# Fitting an antibody to a bacterial putative hemoglobin

An aspartate sits in a loop between helices of a putative hemoglobin from bacteria, offering a partner both a negative charge and backbone groups for hydrogen bonds. This protein is our target, and the binder is an antibody Fv.

Target sequence: MSLTNDQISLINQSFGLVRPIADDAAALFYRNLFEIDPSLRSLFKSDLKIQGRKLMAMLDAAVKGLNNPDKLVPVLQDLARRHVQYGVKTHHFSPVGNALLYTLAEGLGDKFTKEVKDAWIAVLHLVADVMKAEMKKQGCA

Starting binder: VH: QVQLVQSGAEVKKPGASVKVSCKAFGYTFTGGNTHWVRQAPGQGLEWVGWIGSNIDFIRYAQKFQGRVTMTRDTSISTAYMELSRLRSDDTAVYYCARPEPLSPFLSLLYWGQGTMVTVSS VL: DIQMTQSPSSVSASVGDRVTIACQASQSVYSFLNWYQQRPGKAPQLLIYKASTLQSGVPSRFSGSGSGTDFTLTINSLQPEDFATYYCQQSLRHPYTFGGGTKLEIK

Folding the sequences together gives this model.
Amino acid sequence: MSLTNDQISLINQSFGLVRPIADDAAALFYRNLFEIDPSLRSLFKSDLKIQGRKLMAMLDAAVKGLNNPDKLVPVLQDLARRHVQYGVKTHHFSPVGNALLYTLAEGLGDKFTKEVKDAWIAVLHLVADVMKAEMKKQGCA
Amino acid sequence: QVQLVQSGAEVKKPGASVKVSCKAFGYTFTGGNTHWVRQAPGQGLEWVGWIGSNIDFIRYAQKFQGRVTMTRDTSISTAYMELSRLRSDDTAVYYCARPEPLSPFLSLLYWGQGTMVTVSS
Amino acid sequence: DIQMTQSPSSVSASVGDRVTIACQASQSVYSFLNWYQQRPGKAPQLLIYKASTLQSGVPSRFSGSGSGTDFTLTINSLQPEDFATYYCQQSLRHPYTFGGGTKLEIK
């Protein structure tokens, strides 16, 4: 799956609006995630503010990496290998993706257009596909 | 500058359904998130749910799950809330409200005038 | 659900007085706390969001403070238009919940 230049631009613009409120966006993300799947709460043992900053930094890096797709895939594969070590399973990607989309819808309001939503779905599919494939190579279910 | 105008008051019998409309004026509706909040006579405010700029993003308070349906028609800048199997304790003023964009604290800046729904036998 | 407890439920005050309204959440809501003013027969109006940020157009005599579970709305030098009901609201977790309200009446 590839992203169009227009989709990359929409991602950069919309994430640029989230960046100044990243801590708040992360808090809403975990609220949505744990409402979708309460069992995931056990995977997050530290302060959710610290976890939120790590999440937002990772998203920021992924968004910046969209301009260099050949370099992005190895980064996502390395990230997948590290997440296996933390106990993350392949079935966790669906609730995580939905939690992010709900968070963006709530936080971006009028700026979360159909085109912006479709662009984020495309990014989430790319990320999930690459990371799931690498996790399965590592023996993760 | 944003104005939300709701449909008129309704009187219903227990077991019926009601559909309240909320039309937005003053800027484009097509990105907006619409929340619904109710207030029983003499009581406080109770959040019912919200519908995002895309129909796929809907969240209801658990208390209303199964009885409430929120929809929108972007061609006429209108959001709807339908509540079914009405009971007397559903008697309330129903408000639509919209947050300011980029307010993750979900503050409700723009409010409709309210729609009184009376459920009586 | 996160319960929001407001106190007092009503207060009687004179123009020029200083009034403080308290709001307590049953668990931490961080700064996801808003304040609304509601006049009789009217929709609520946003006063304060993010616990302490005044909405555009709200007079500076209104202020909000607090984080976590304990929050305060303060009105300095009451004006005749301030006699209304005030609600706090948490927006951290669904369902969003409101305090029971504080009715501010003229003495």

HC and LC mark the binder's heavy and light chains, numbered sequentially along each chain. Residues without those labels, such as that aspartate, D110, are the target's. All structures are computed, and each mutation's effect is inferred from the modelled interface rather than measured. Each round modifies the current lead, the best design so far.

## The helical face around D24 and E106

In round 1, if the binder is given HC L106->F and LC K50->S, it is predicted to bind far worse. In the lead, HC L106 rests against E106 and LC K50 forms a salt bridge with D24. Serine cannot keep that charge pairing, but the variant has no reliable modelled position to confirm the cause.

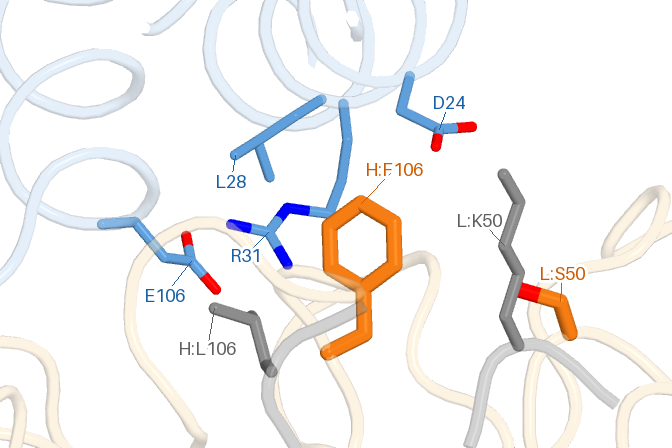
HC L106->F and LC K50->S, with old side chains gray, new ones orange, and target D24, L28, R31 and E106 blue. In every panel, a dashed line is a polar contact in that particular model; some don't hold up in repeat predictions, and the text doesn't count them.

Round 2 pairs HC L106->F with LC L92->I; relative to the current lead, predicted binding is about unchanged, and neither is kept. The phenylalanine reaches L28 as well as E106, while LC position 92 loses its backbone hydrogen bond to R31 and HC R98 its salt bridge with D110. Since phenylalanine is tolerated here, losing LC K50 is the likelier problem in round 1.

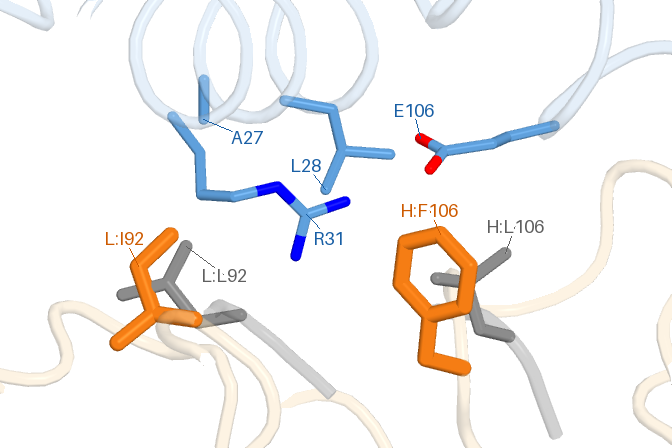
HC L106->F and LC L92->I beside target A27, L28, R31 and E106.

## The heavy-chain loops near D110

As a variant of the current lead, round 3's HC G32->Y with HC I58->L is predicted to be a far weaker binder. HC G32 hydrogen-bonds to D110 through its backbone, whereas HC I58 has no consistent contact. The variant cannot be placed with confidence; perhaps a tyrosine ring does not fit where glycine approaches so closely.

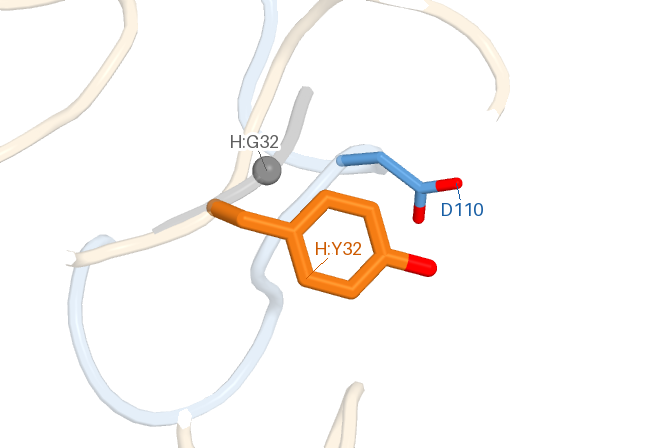
HC G32->Y beside target D110.

With HC T28->K and HC P101->E in round 4, the modelled grip loosens sharply. HC T28 only grazes D110 and HC P101 has no regular partner, so the old contacts explain little, and the new arrangement is uncertain. A glutamate near D110 might be repelled.

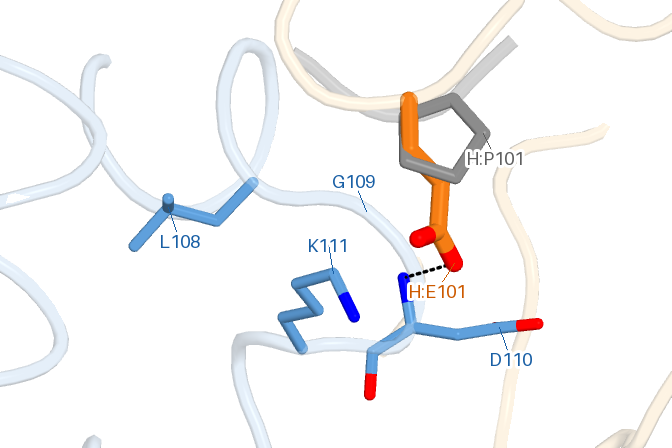
HC P101->E near target L108, G109, D110 and K111.

What HC G31->D and HC N33->T produce in round 5 is much weaker predicted binding, with no dependable pose. The first puts an acid where glycine brushes the acidic D110. The second removes an amide that hydrogen-bonds to the backbone of A105. Either could be responsible.

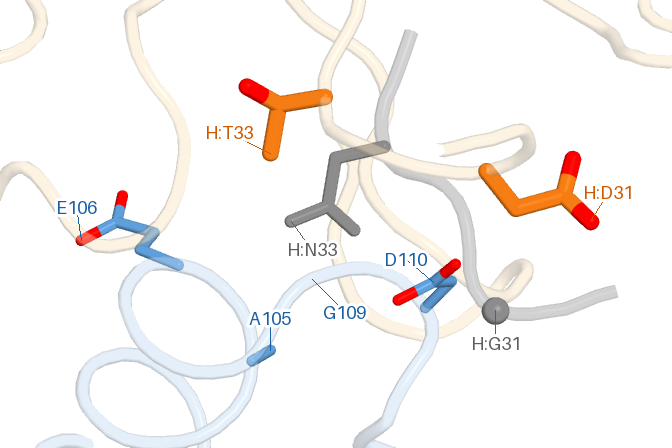
HC N33->T and HC G31->D with target A105, E106, G109 and D110.

## The surface around Y102 and A105

In round 6, engagement of the target by the HC I58->F variant is predicted to strengthen, and it becomes the current lead. Previously without a stable contact, this position now hydrogen-bonds to Y102 through its backbone. HC W50 also settles against Y102, though HC S53 loses its bond to the F112 backbone. The new ring probably acts indirectly, by adjusting how its loop sits.

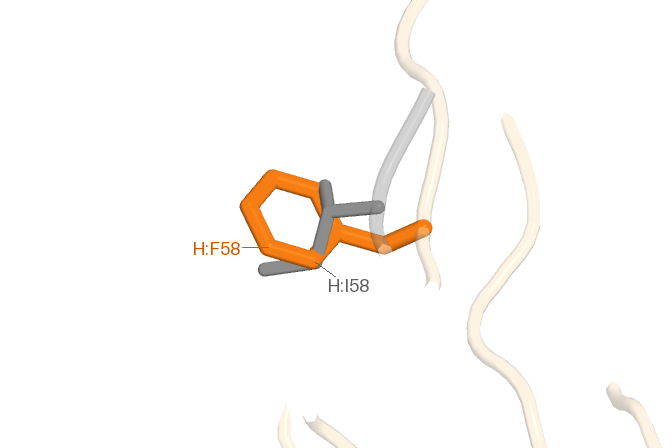
HC I58->F, with no target residue close enough to be drawn.

If the binder is given HC F58->T, HC L102->D, HC L109->A and LC R93->Y in round 7, it is expected to bind about as well, so the lead stays. The backbone bond to Y102, HC L102's packing against L17 and L108, and HC D56's salt bridge with K117 all disappear; HC position 109 has no regular contact either way. Meanwhile, tyrosine lies against R31, replacing an arginine near the like-charged R41. Gains may offset losses.

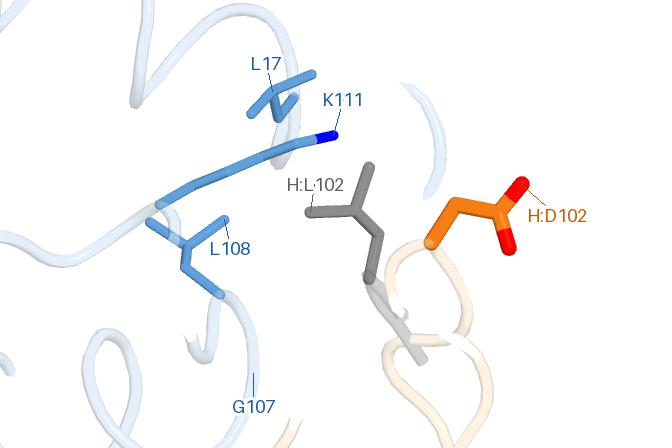
HC L102->D beside target L17, G107, L108 and K111.

Round 8 brings HC T30->I and HC F57->V; relative to the current lead, computed binding deteriorates greatly. HC T30 merely skims D110, but HC F57 nestles among target L101, Y102, A105, F112 and K117. Valine is plausibly too short to fill this largely hydrophobic patch, although the variant's placement is unresolved and neither mutation is tested alone.

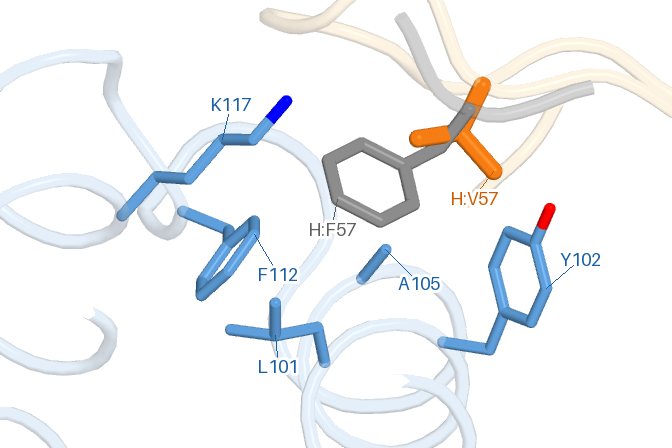
HC F57->V among target L101, Y102, A105, F112 and K117.

As a variant of the current lead, HC N33->E with LC Y30->F, in round 9, is expected to be a much weaker binder. In the lead, HC N33 hydrogen-bonds to the backbones of A105 and E106, while LC Y30 scarcely meets L48. No trustworthy pose emerges, but a charged glutamate cannot donate hydrogen bonds to backbone carbonyls as asparagine can.

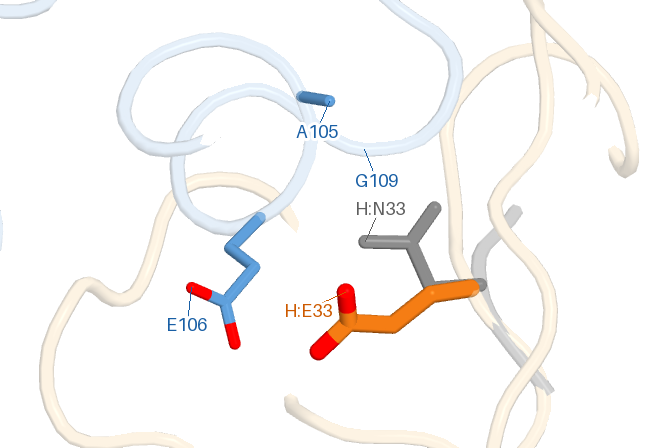
HC N33->E, laid onto the earlier design's pose, with target A105, E106 and G109.

With HC N33->S alone in round 10, the predicted grip loosens greatly. Serine only brushes E106, and the asparagine's bonds to the target backbone vanish. So do HC F58's bond to Y102 and LC L92's to R31. This isolates the position and suggests that the amide's reach helps seat both chains.

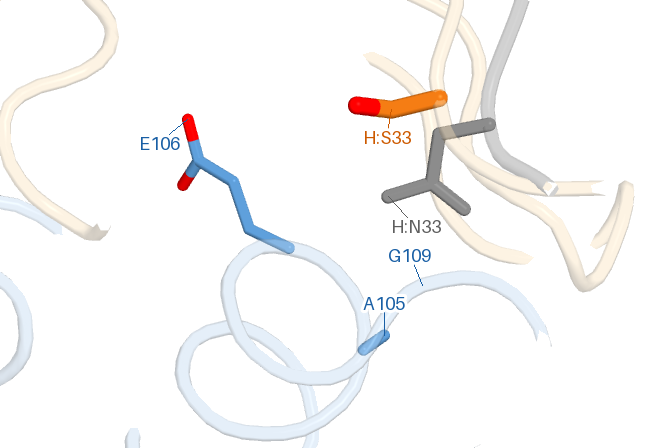
HC N33->S beside target A105, E106 and G109.

## The third loops of both chains

What round 11's HC L106->H, LC K50->R, LC R93->Q and LC H94->K produce is far weaker predicted binding. The lead uses HC L106 against E106, LC K50 against D24, and LC H94 for hydrogen bonds to E35. Removing LC R93's charge near R41 seems insufficient to offset disturbing these, but without a credible pose no single mutation can be blamed.

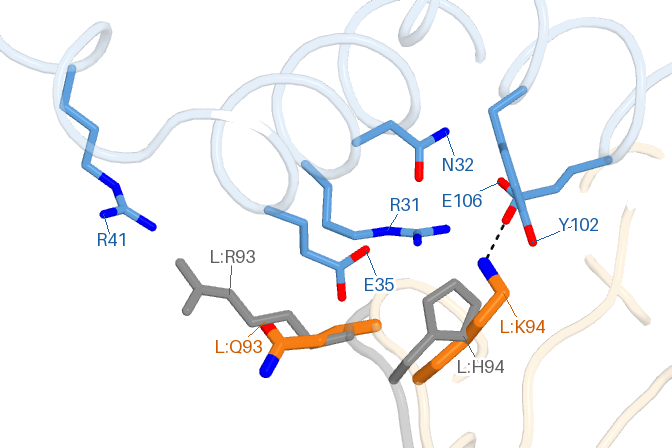
LC H94->K and LC R93->Q with target R31, N32, E35, R41, Y102 and E106.

In round 12, engagement by the HC L102->D and HC L106->I variant is predicted to wane steeply. Aspartate gives up L17 and L108 for a glancing contact with K111, isoleucine still meets E106, and HC P104 leaves D24. Lost hydrophobic packing may contribute, yet round 7 tolerates the same aspartate in other company, so the contacts do not fully explain the drop.

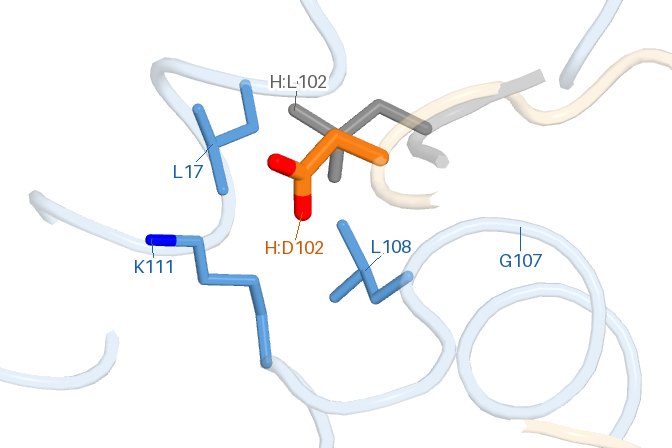
HC L102->D with target L17, G107, L108 and K111.

## The hydrophobic patch and the adjoining loop

If the binder is given HC F57->M and LC S91->G in round 13, it is predicted to bind better, and both are carried forward. Methionine covers the same patch as phenylalanine, and LC position 91 still only grazes R31. HC G31 and HC N54 gain hydrogen bonds to the D110 backbone, while losses include HC D56's salt bridge. A long, flexible side chain may let the loops settle toward D110, though the new glycine could also contribute.

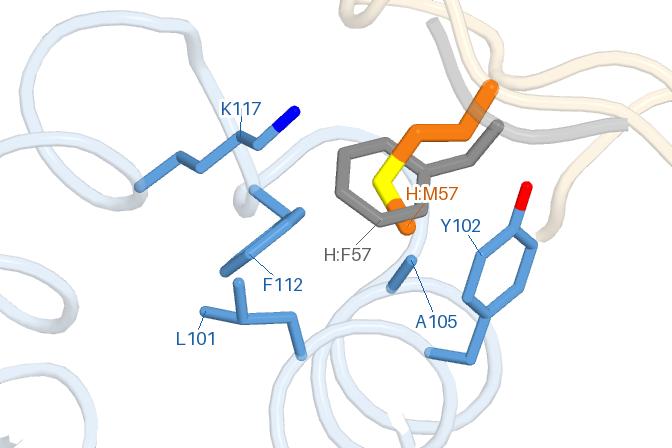
HC F57->M among target L101, Y102, A105, F112 and K117.

Round 14 combines HC P101->L, HC P104->S, HC F105->I and LC R93->Y; relative to the current lead, modelled binding improves, and all are kept. The leucine finds L108, the serine relinquishes I21, D24 and L28, and HC position 105 moves from D24 to G107. The tyrosine hardly reaches R31; LC H94 gains a hydrogen bond there as LC Y96 loses its bonds to R31 and E106. Removing the prolines may let the heavy-chain loop reshape, but no mutation is isolated.

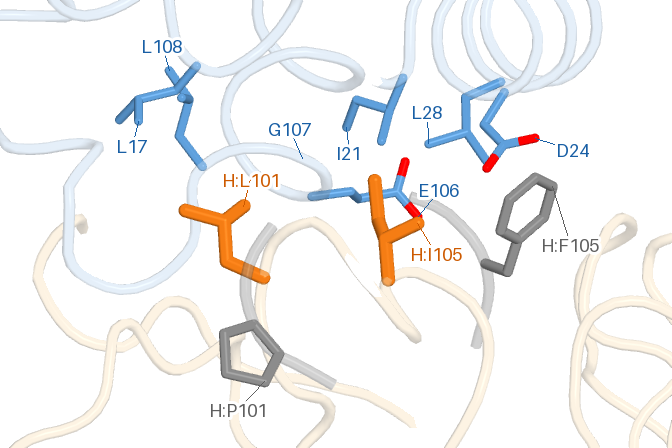
HC F105->I and HC P101->L, with the old binder laid onto the new pose, near target L17, I21, D24, L28, G107 and L108.

As a variant of the current lead, round 15's HC G31->L with HC L106->T is a stronger predicted binder and takes its place. HC position 31 keeps its backbone bond with D110, and HC position 106 stays against L28. HC I105 gains packing against E106, while HC N54 loses packing against D110. These small shifts do not clearly explain the gain.

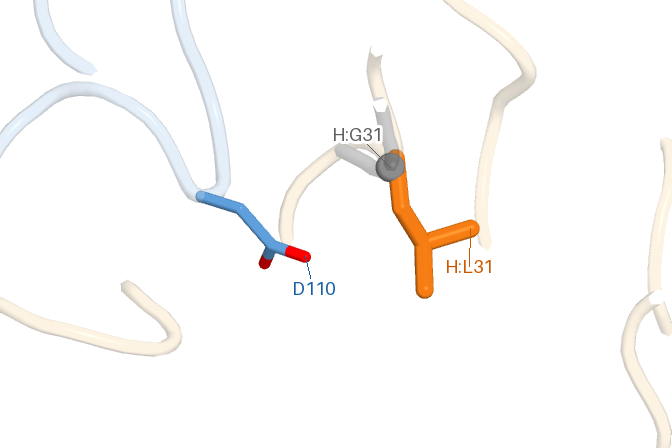
HC G31->L beside target D110.

## The stretch from Y102 to K114

With HC N33->I, HC W50->H, HC S53->N and HC M57->F in round 16, the computed grip loosens drastically. Isoleucine touches A105 and E106 but cannot make the amide's hydrogen bond. HC position 50 leaves Y102, HC position 53 leaves D110, and phenylalanine reaches only Y102 and E106. Because phenylalanine fills the patch in earlier leads, its displacement probably reflects the changed surroundings.

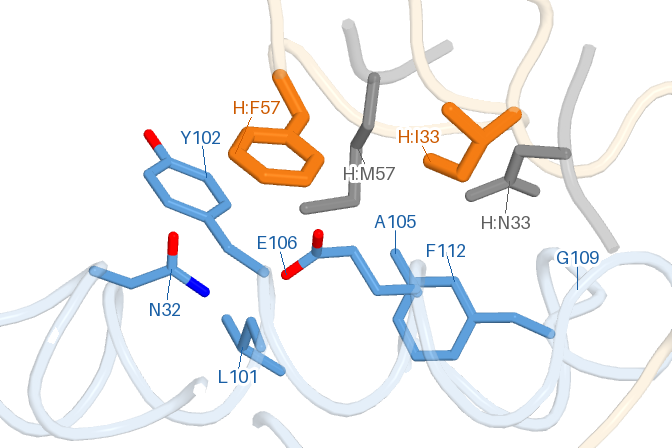
HC M57->F and HC N33->I with target L101, Y102, A105, E106 and F112.

What HC N54->Y and HC L101->Q produce in round 17 is weaker predicted binding, so the lead stands. Glutamine keeps L108 and adds G109, but tyrosine loses the asparagine's bond to the D110 backbone. HC L31's bond there also goes, as does HC W50's packing against Y102. New hydrogen bonds from HC T30, HC N33 and HC S53 apparently do not compensate.

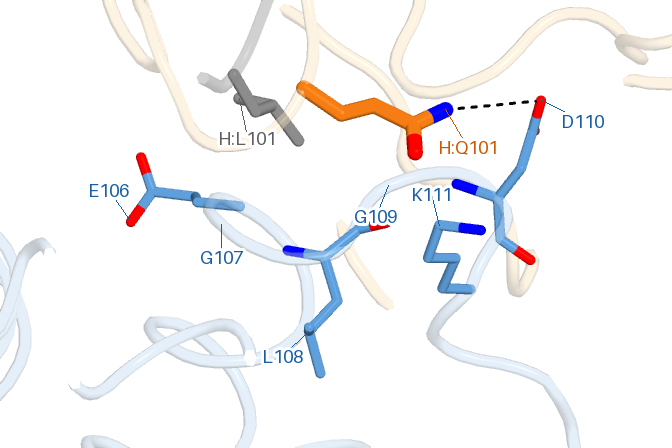
HC L101->Q beside target E106 through K111.

## The whole interface

The best design is the lead from round 15, predicted to bind far better than the start, with a confidently modelled interface. It carries HC G31->L, HC F57->M, HC I58->F, HC P101->L, HC P104->S, HC F105->I, HC L106->T, LC S91->G and LC R93->Y.

Final binder: VH: QVQLVQSGAEVKKPGASVKVSCKAFGYTFTLGNTHWVRQAPGQGLEWVGWIGSNIDMFRYAQKFQGRVTMTRDTSISTAYMELSRLRSDDTAVYYCARPELLSSITSLLYWGQGTMVTVSS VL: DIQMTQSPSSVSASVGDRVTIACQASQSVYSFLNWYQQRPGKAPQLLIYKASTLQSGVPSRFSGSGSGTDFTLTINSLQPEDFATYYCQQGLYHPYTFGGGTKLEIK

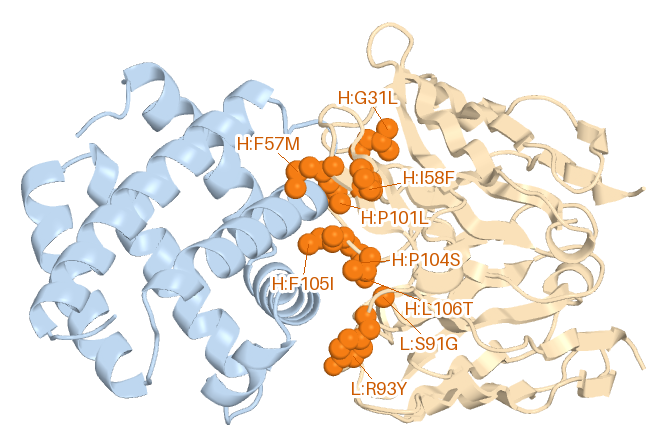
The final complex, with the target pale blue, the binder pale orange, and side chains that differ from the start as orange spheres.

The predictions favor precise polar contacts from A105 to D110. Asparagine at HC 33, bonded to the A105 backbone, has the clearest support. D110 is held by the backbone of HC 31, the small polar HC S53 and HC N54, and the positive HC R98.

Around these, they favor a sizeable hydrophobic side chain such as methionine at HC 57, tryptophan at HC 50 against Y102, and phenylalanine at HC 58 in a probably indirect role. Aliphatic residues at HC 101 and HC 105 suit L108, I21 and L28, though they arrive in a group of mutations. The best model also retains LC K50 opposite D24, with HC R59 and LC H94 at E35.

The predictions argue most directly against replacing HC N33. Less certainly, because the evidence comes from combined mutations, they discourage shortening HC 57 to valine, removing the charge of LC K50, putting bulky rings at HC 32 or HC 54, and bringing acidic side chains near D110.